# Mutating a nanobody against the McjB C-terminal domain protein

The target was the microcin J25-processing protein McjB C-terminal domain-containing protein from Cellulosimicrobium.

Target sequence: MSVRSAVGAFWRGARRLPPRQWPGVLRTVALVACVETGLRTARLPRVARWLGVPLAEAGPCAGSGTPGATGSEPMPLELAPRERAGVRDARRVLSVPGVDGTCLRQALVVGHVLRRRGPRLVLGVAKRDGTVSAHAWVEVQGWVVDDFHLHAGRPAGFERLPATPA

Starting nanobody, numbered sequentially along the chain: QVQLVESGGGLVQAGGSLRLSCAASGITLSFFTVAWYRQDPGKQRALVARIYGSISTYYDDSVKGRFTISRDNAKNTVHLQMNSLKPEDTAVYYCNADDYIDKLNYWGQGTQVTVSS

Predicted structure:
Amino acid sequence: MSVRSAVGAFWRGARRLPPRQWPGVLRTVALVACVETGLRTARLPRVARWLGVPLAEAGPCAGSGTPGATGSEPMPLELAPRERAGVRDARRVLSVPGVDGTCLRQALVVGHVLRRRGPRLVLGVAKRDGTVSAHAWVEVQGWVVDDFHLHAGRPAGFERLPATPA
Amino acid sequence: QVQLVESGGGLVQAGGSLRLSCAASGITLSFFTVAWYRQDPGKQRALVARIYGSISTYYDDSVKGRFTISRDNAKNTVHLQMNSLKPEDTAVYYCNADDYIDKLNYWGQGTQVTVSS
């Protein structure tokens, strides 16, 4: 999928939106571009910190706040109108065919939108049949935000990586 | 116009299986948390199973190991595979789609599941 095809698909989608939603979508496109530039020019922990979504630390607080650890759903997450619009716009932009919507980029963009809530970027790995898979998500106020949904627990089969490498 | 249409219900003997389907029009289910609820006569609807995003799920204790909820985004549908059915599973089953981002909540009309002993 070329950049030109992705831009065309984006504009076809954007024309279906009410004009009042265009500024938020354009702001989100700029945010995605900033994330891309940051990931190409700096290391992940720095980019995450700049976006307000620092990497989760392996510490007493991180373990106690793990979503789904008790087998029940966390307290309801009541998003502010601007937060809801921002997550919606992130979903729209990152779901366009040809846009790089990897789990890391989704986590960084959504985490930035929710930055006032103290989100943490979490990296996890799974090993299956000798193959290692990596995944990134956001933890915020007892919820996991992954694939633009709220989840009561971490993605199945993934183990959280230590915040500090050995 | 948004519609959720349940199908796949019916009469089945105890120990049998049914597969419920929830097809959506007017919305893209991949953006929604989708759940199956059941309603017994004279009671409020009770949560049976919920799927968050692609694979994260929740099940009521009474159906764990017997029911499986799944999502088919290509067909814009969600399914509930109901195995090892018991007479206690007899109820009207409803599909629910909830989007916390836009605060949208939609319900289907329901499908009857009857399990005979």

All structures and binding effects described here were predicted, and none was measured.

## CDR1 and CDR2

The first mutant had tyrosine in place of Phe32 in the binder's CDR1, and computed binding was essentially unchanged. The starting design could not be placed reliably on the target, and in the mutant Tyr32 only grazed target His149. The start remained the incumbent.

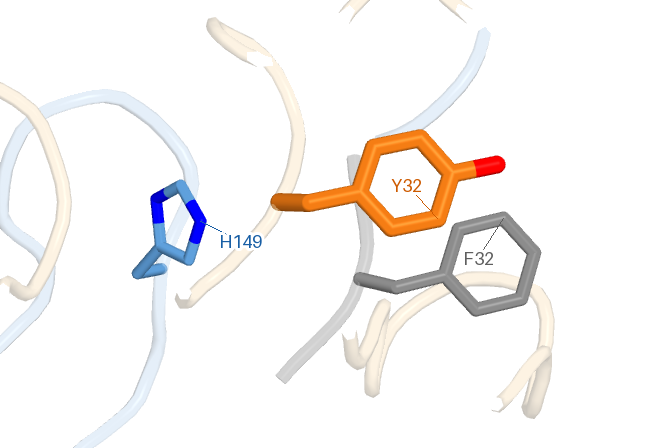
Tyrosine in place of Phe32 near target His149, with the old side chain gray, the new one orange and the target blue. These views use one predicted model apiece and draw its polar contacts as dashes; a bond that most other predictions lack is treated as absent in the text.

Valine in place of Gly53, in CDR2, gave a poorer predicted binder. Neither it nor the incumbent had a dependable binding mode, so no contact could explain the drop.

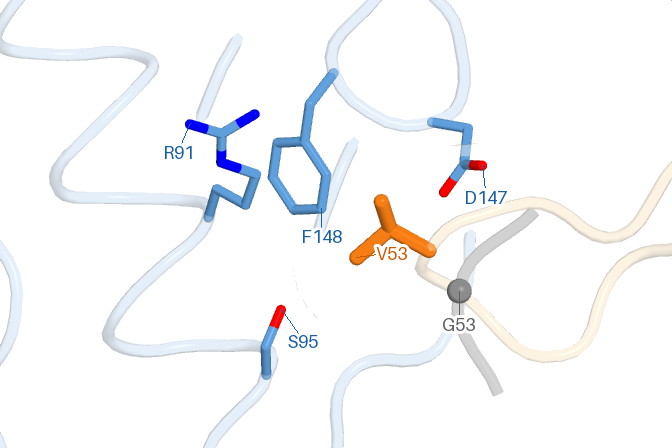
Valine in place of Gly53, with target Asp147 and Phe148 and the old binder overlaid on the new pose.

With arginine in place of Ser30 and leucine in place of Ser56, computed binding went up. The binder now had a well-defined pose: Arg30 formed a salt bridge with target Asp147, while Leu56 lay against target Asp146, Pro155 and Phe158. Pairing opposite charges and covering nonpolar surface were both plausible gains, but their shares could not be separated. Both mutations passed into the new incumbent.

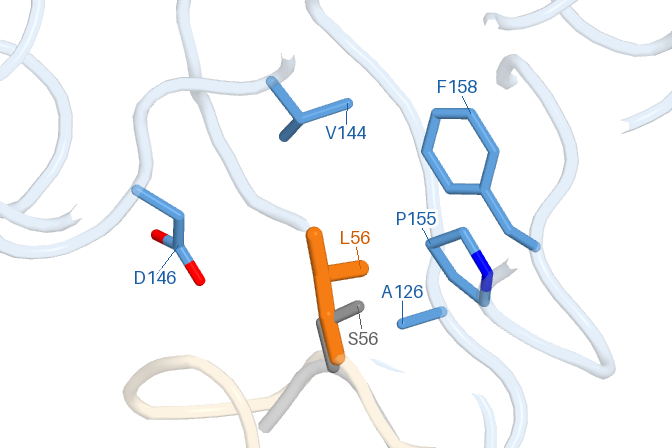
Leucine in place of Ser56, with target Asp146, Pro155 and Phe158 and the old binder overlaid on the new pose.

Aspartate in place of Tyr52, together with glutamine in place of Asp98 in CDR3, scored about level with the incumbent and was not kept. Asp52 rested on target His151 as the tyrosine had, and position 98 made no lasting target contact in either form. The pose shifted, with Leu56 leaving target Phe158 and binder Tyr100 losing its hydrogen bond to the backbone of target Leu77.

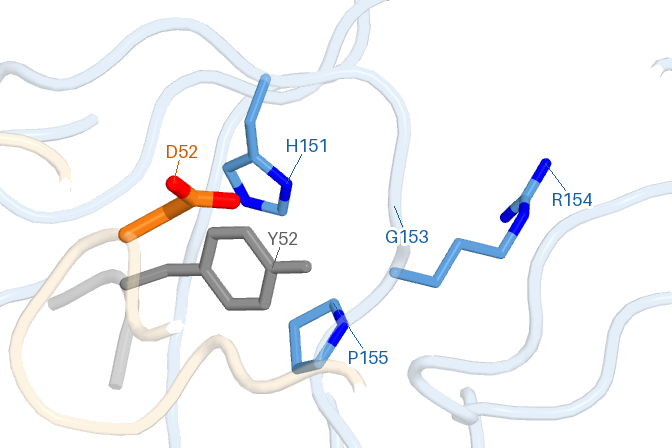
Aspartate in place of Tyr52, with target His151, Gly153, Arg154 and Pro155.

The mutant with glycine in place of Phe32 and arginine in place of Gly53 was far inferior by the score. In the incumbent, the Phe32 backbone hydrogen-bonded to target His149, and Gly53 just reached target Asp146 and Asp147. Arginine might have seemed a natural partner for those acids, yet the mutant had no reliable pose. Crowding at 53 or a loosened CDR1 could have been responsible.

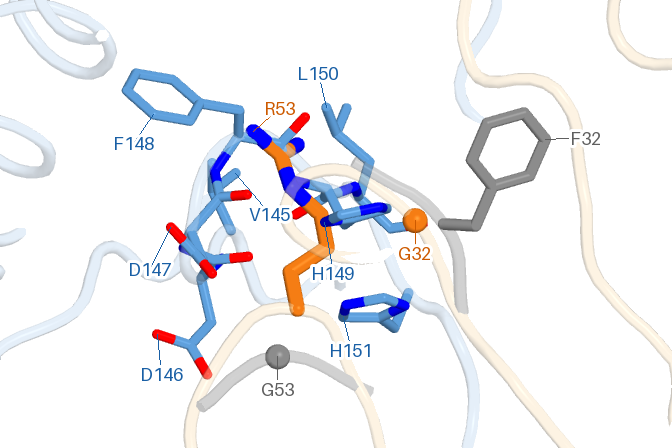
Arginine in place of Gly53 and glycine in place of Phe32, overlaid on the earlier pose beside target Asp146, Asp147 and His149.

Lysine in place of Phe31 and isoleucine in place of Thr33 were expected to leave affinity much as it was. Phe31 had leaned on target Arg91 and Phe148; Lys31 still met Arg91 but brought two positive charges together. Ile33 sat more firmly on target His149 than threonine had, and binder Arg50 gained a salt bridge to target Glu73, while Leu56 lost target Phe158. Gains and losses may have cancelled, and the incumbent stayed.

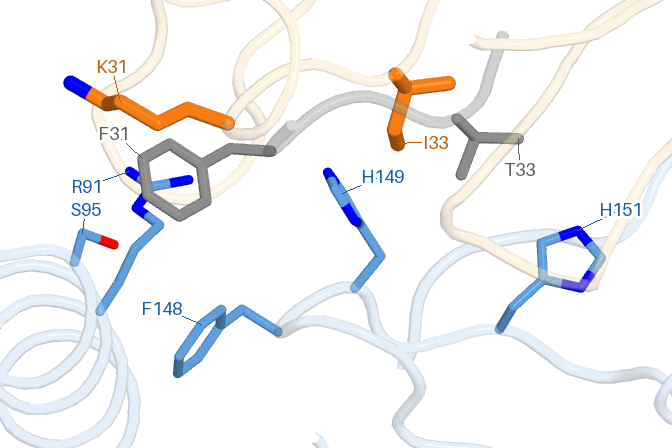
Lysine in place of Phe31 and isoleucine in place of Thr33, with target Arg91, Phe148 and His149.

Leucine in place of Gly53, paired with tyrosine in place of Ile55, made a far poorer predicted binder. Ile55 had nestled against target Ala126 and His135, whereas the mutant could not be docked with confidence. Both mutations added bulk to one short stretch of CDR2, which may have lacked the room.

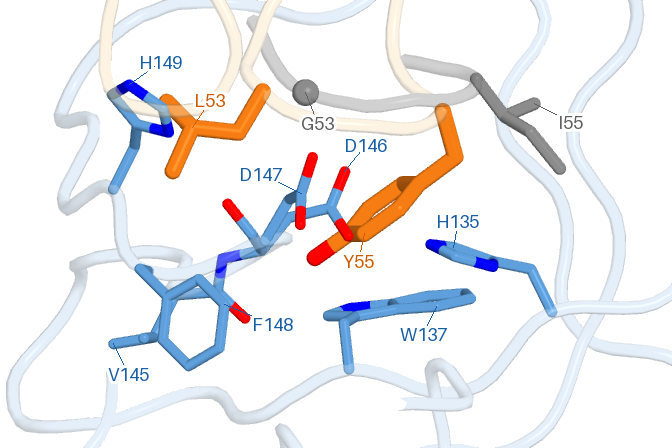
Tyrosine in place of Ile55 and leucine in place of Gly53, overlaid on the earlier pose beside target His135, Trp137 and Asp146.

Tyrosine in place of Arg30 was expected to enhance affinity, and this mutant became the incumbent. Arginine had offered a salt bridge to target Asp147. Tyrosine hydrogen-bonded to target Gln106 and Asp147, packed against Asp147 and Phe148, and made a backbone hydrogen bond with target His149, which binder Phe31 and Phe32 no longer did. Binder Leu47, Arg50 and Tyr52 also engaged target Glu73. A ring tipped with a hydroxyl apparently suited this partly polar, partly aromatic patch better than a flexible charge.

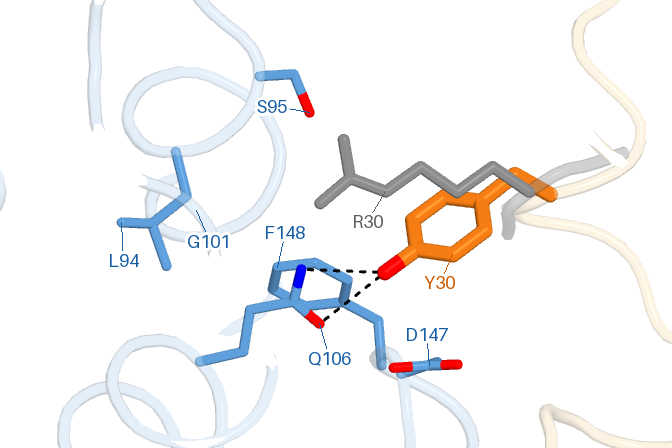
Tyrosine in place of Arg30, with target Gln106, Asp147 and Phe148.

With glutamate in place of Gly53 and asparagine in place of Tyr58, computed binding went down sharply. Tyr58 had covered target Ser72, Glu73 and Pro74, and the mutant had no trustworthy pose. Losing that ring and putting an acid next to target Asp146 and Asp147 were both credible causes.

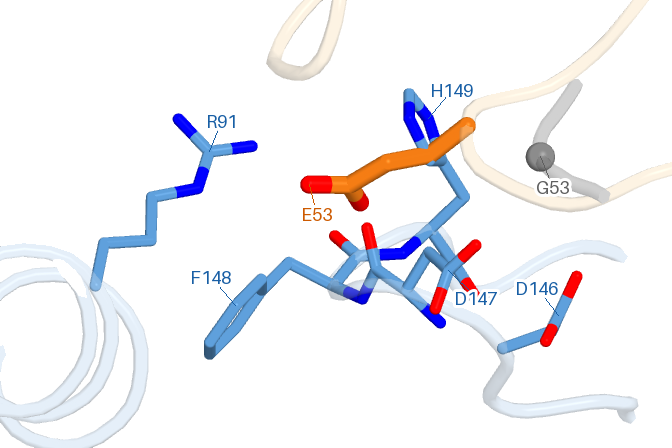
Glutamate in place of Gly53, overlaid on the earlier pose beside target Asp146, Asp147 and His149.

## CDR3 and the end of CDR1

Histidine in place of Phe32 and glutamate in place of Asp102 made no clear difference to the score, and neither was retained. Either ring at 32 only brushed target His149. Asp102 had formed salt bridges with target Arg88 and Arg91, whereas Glu102 held only Arg88. Binder Ile101 lost contacts with those arginines, perhaps offset by a new main-chain hydrogen bond between Ile55 and target Ala156.

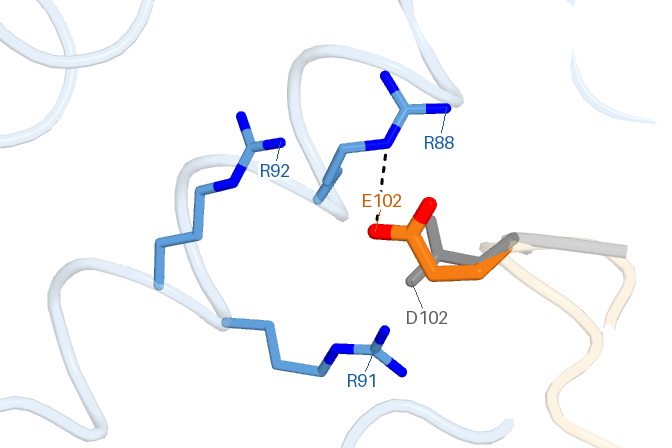
Glutamate in place of Asp102, with target Arg88, Arg91 and Arg92.

Histidine in place of Phe32 came up again, now with serine in place of Thr33, and gave a comparable predicted binder. Both positions merely skimmed target His149 before and after, which suggested that these side chains contributed little at the interface. The incumbent was unchanged.

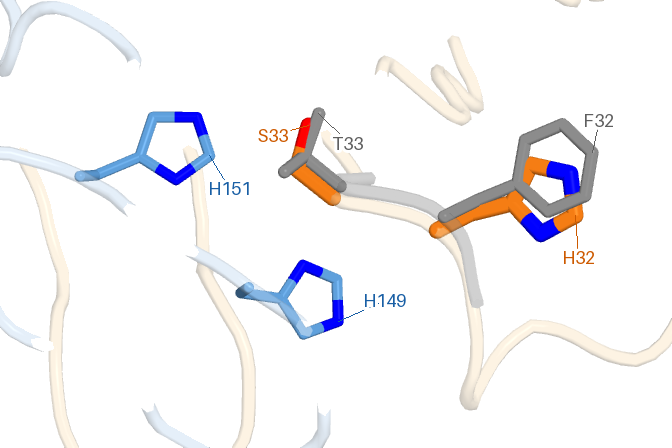
Serine in place of Thr33 and histidine in place of Phe32, with target His149 and His151.

Leucine in place of Ile101 with glutamate in place of Asp102 left computed binding about level and was not carried forward. Leu101 preserved the packing against target Val87 and Arg91, and Glu102 paired with both target Arg88 and Arg91. This helical face seemed to tolerate a change of shape when offered the same nonpolar and acidic chemistry.

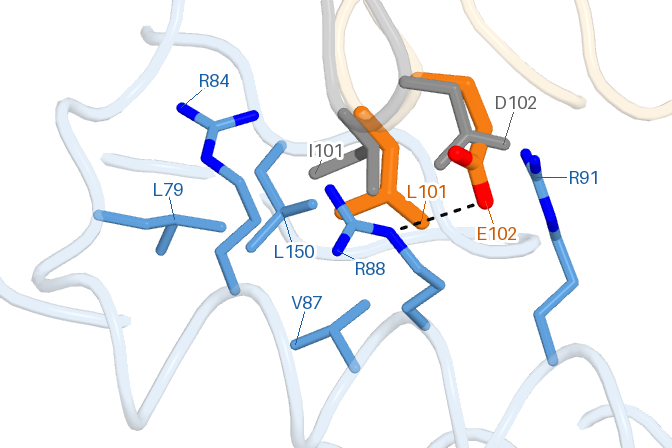
Leucine in place of Ile101 and glutamate in place of Asp102, with target Val87, Arg88 and Arg91.

## CDR2 and position 101 of CDR3

Leucine in place of Tyr52 and proline in place of Leu56 were expected to reduce affinity greatly. Tyr52 had hydrogen-bonded to target Glu73, and both original residues had lain against target Pro74 and His151. The mutant found no dependable pose. Since aspartate at 52 had been tolerated in an earlier incumbent, suspicion fell more on proline, which restricts the backbone, but it was not tested alone.

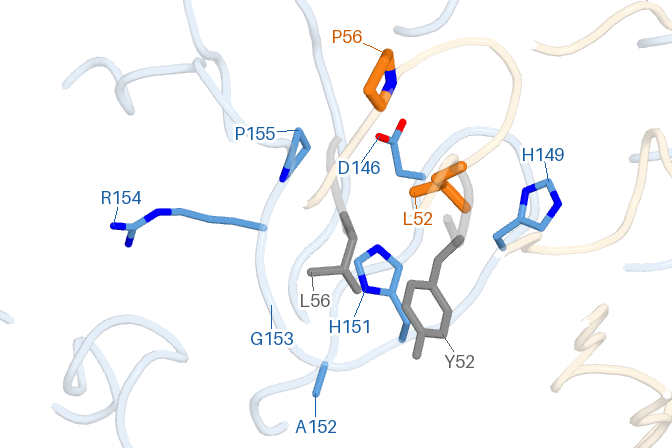
Leucine in place of Tyr52 and proline in place of Leu56, with target His151, Gly153 and Arg154.

A mutant with threonine in place of Ser54 and glutamate in place of Ile101 was far inferior by the score. Thr54 kept the serine's hydrogen bonds to target Asp146 and Asp147. Glu101 gained a salt bridge with target Arg84 but gave up the isoleucine's packing on target Val87, Arg88 and Arg91, and binder Asp102 lost its bridge to Arg88. The contacts pointed toward position 101, where a new charge pair may not have repaid the lost packing, though the threonine could not be cleared.

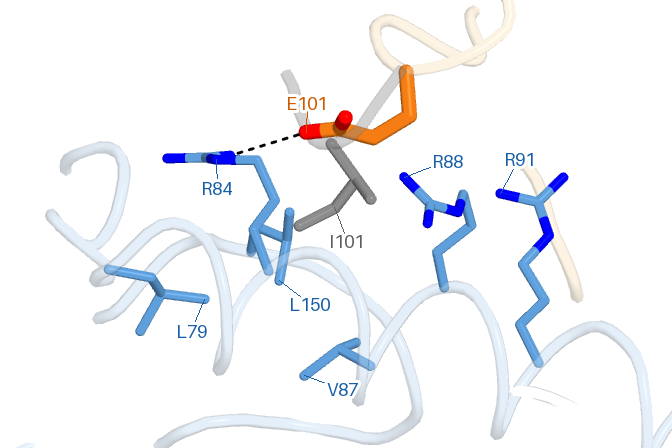
Glutamate in place of Ile101, with target Arg84, Val87, Arg88 and Arg91.

Isoleucine in place of Leu56 and leucine in place of Ile101 produced a poorer predicted binder. Leu101 behaved as it had in the earlier neutral mutant. Leu56 had touched target Pro74, His151, Gly153 and Arg154, whereas Ile56 met target Val144 instead. Branching closer to the backbone at 56 was therefore the likelier cause.

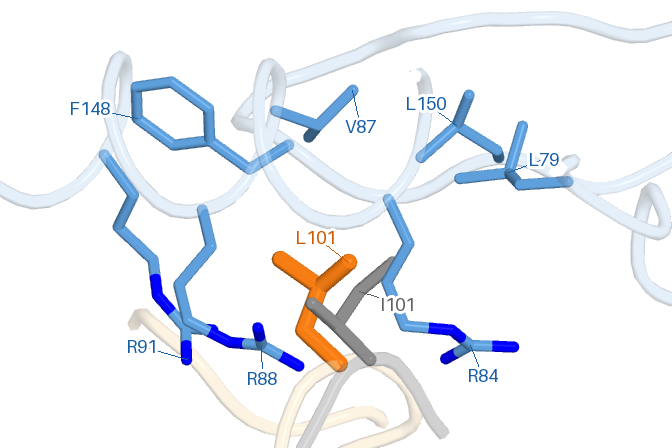
Leucine in place of Ile101, with target Val87, Arg88 and Arg91.

Tyrosine in place of Leu56, on its own, sent computed binding down. The ring packed broadly, on target Val144, Asp146, His151, Arg154 and Pro155, and hydrogen-bonded to Asp146. However, neither it nor binder Tyr52 now rested on target Pro74, and binder Leu47 left target Glu73. The larger side chain seemed to win its contacts at the expense of others.

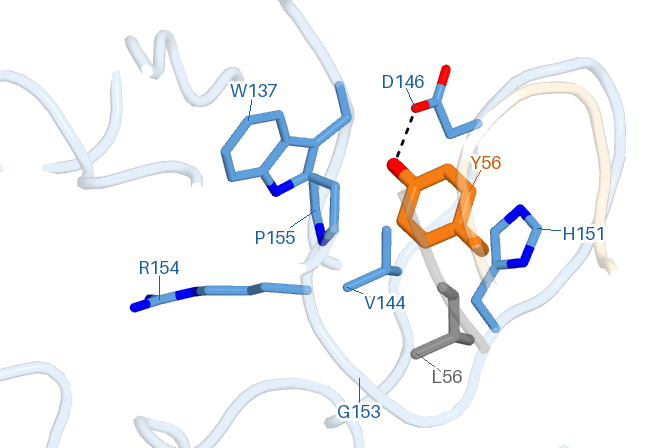
Tyrosine in place of Leu56, with target Val144, Asp146, His151 and Pro155.

## Around target Asp146 and Asp147

Threonine in place of Tyr30 gave a far poorer predicted binder. The tyrosine's contacts with target Gln106, Asp147 and Phe148 disappeared, leaving a faint touch on target His149. The backbones of binder Phe31 and Phe32 returned to His149, while Leu47 and Tyr52 let go of target Glu73, undoing much of the rearrangement seen with Tyr30. A hydroxyl was apparently not enough without the ring's reach and surface.

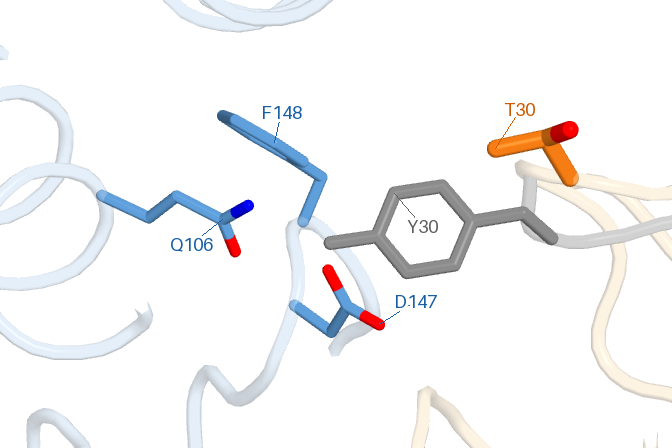
Threonine in place of Tyr30, with target Gln106, Asp147 and Phe148.

The mutant with serine in place of Gly53 and aspartate in place of Lys103 was superior by the score and became the incumbent. Where glycine had hardly reached the target, Ser53 hydrogen-bonded to target Asp146 and packed against it and Asp147. Binder Ile55 traded a backbone hydrogen bond with Asp146 for one with target Ala156. Position 103 only grazed target Arg84 in both forms, although reversing its charge near an arginine could have helped at a distance. The serine made the more visible change, but neither mutation was isolated.

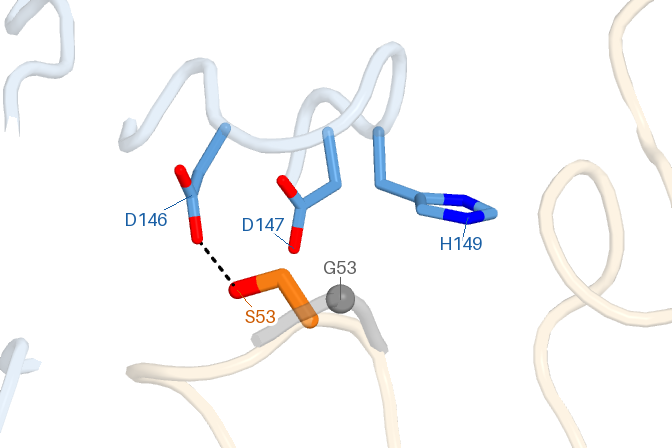
Serine in place of Gly53, with target Asp146, Asp147 and His149.

## The whole interface

That mutant was the best design overall and a far better predicted binder than the start. It carried Tyr30, Ser53, Leu56 and Asp103, and its interface was modelled with confidence.

Final sequence: QVQLVESGGGLVQAGGSLRLSCAASGITLYFFTVAWYRQDPGKQRALVARIYSSILTYYDDSVKGRFTISRDNAKNTVHLQMNSLKPEDTAVYYCNADDYIDDLNYWGQGTQVTVSS

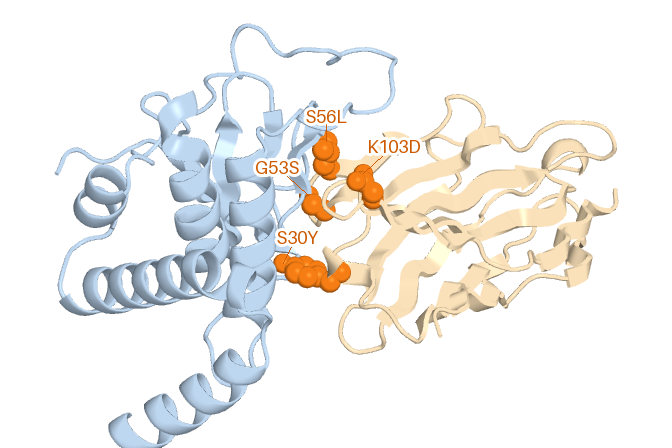
The final complex, with the target pale blue, the binder pale orange and the side chains that differ from the start as orange spheres.

In CDR1, the predictions favored tyrosine at binder position 30, where it could both hydrogen-bond and pack among target Gln106, Asp147 and Phe148. Arginine did less well there, and threonine much less. Positions 31 to 33 accepted several substitutions, although glycine at 32 belonged to a mutant that fared badly.

In CDR2, they favored small polar side chains, Ser53 and Ser54, against target Asp146 and Asp147. Beside these, nonpolar Ile55 covered target Trp137, Val144 and Phe158, while Tyr52 and Leu56 lay on target Pro74 and His151, and Leu47, Arg50 and Tyr58 gathered around target Glu73. In CDR3, they favored an aliphatic residue at 101 against target Val87 and Arg91, with acids at 99 and 102 meeting the arginines of that helix and Tyr100 resting on target Pro76 and His151.

The predictions argued against shortening Tyr30 to threonine or enlarging Leu56 to tyrosine. With less certainty, since most of the evidence came from paired mutations, they also disfavored anything larger than serine at 53, isoleucine or proline at 56, and glutamate at 101.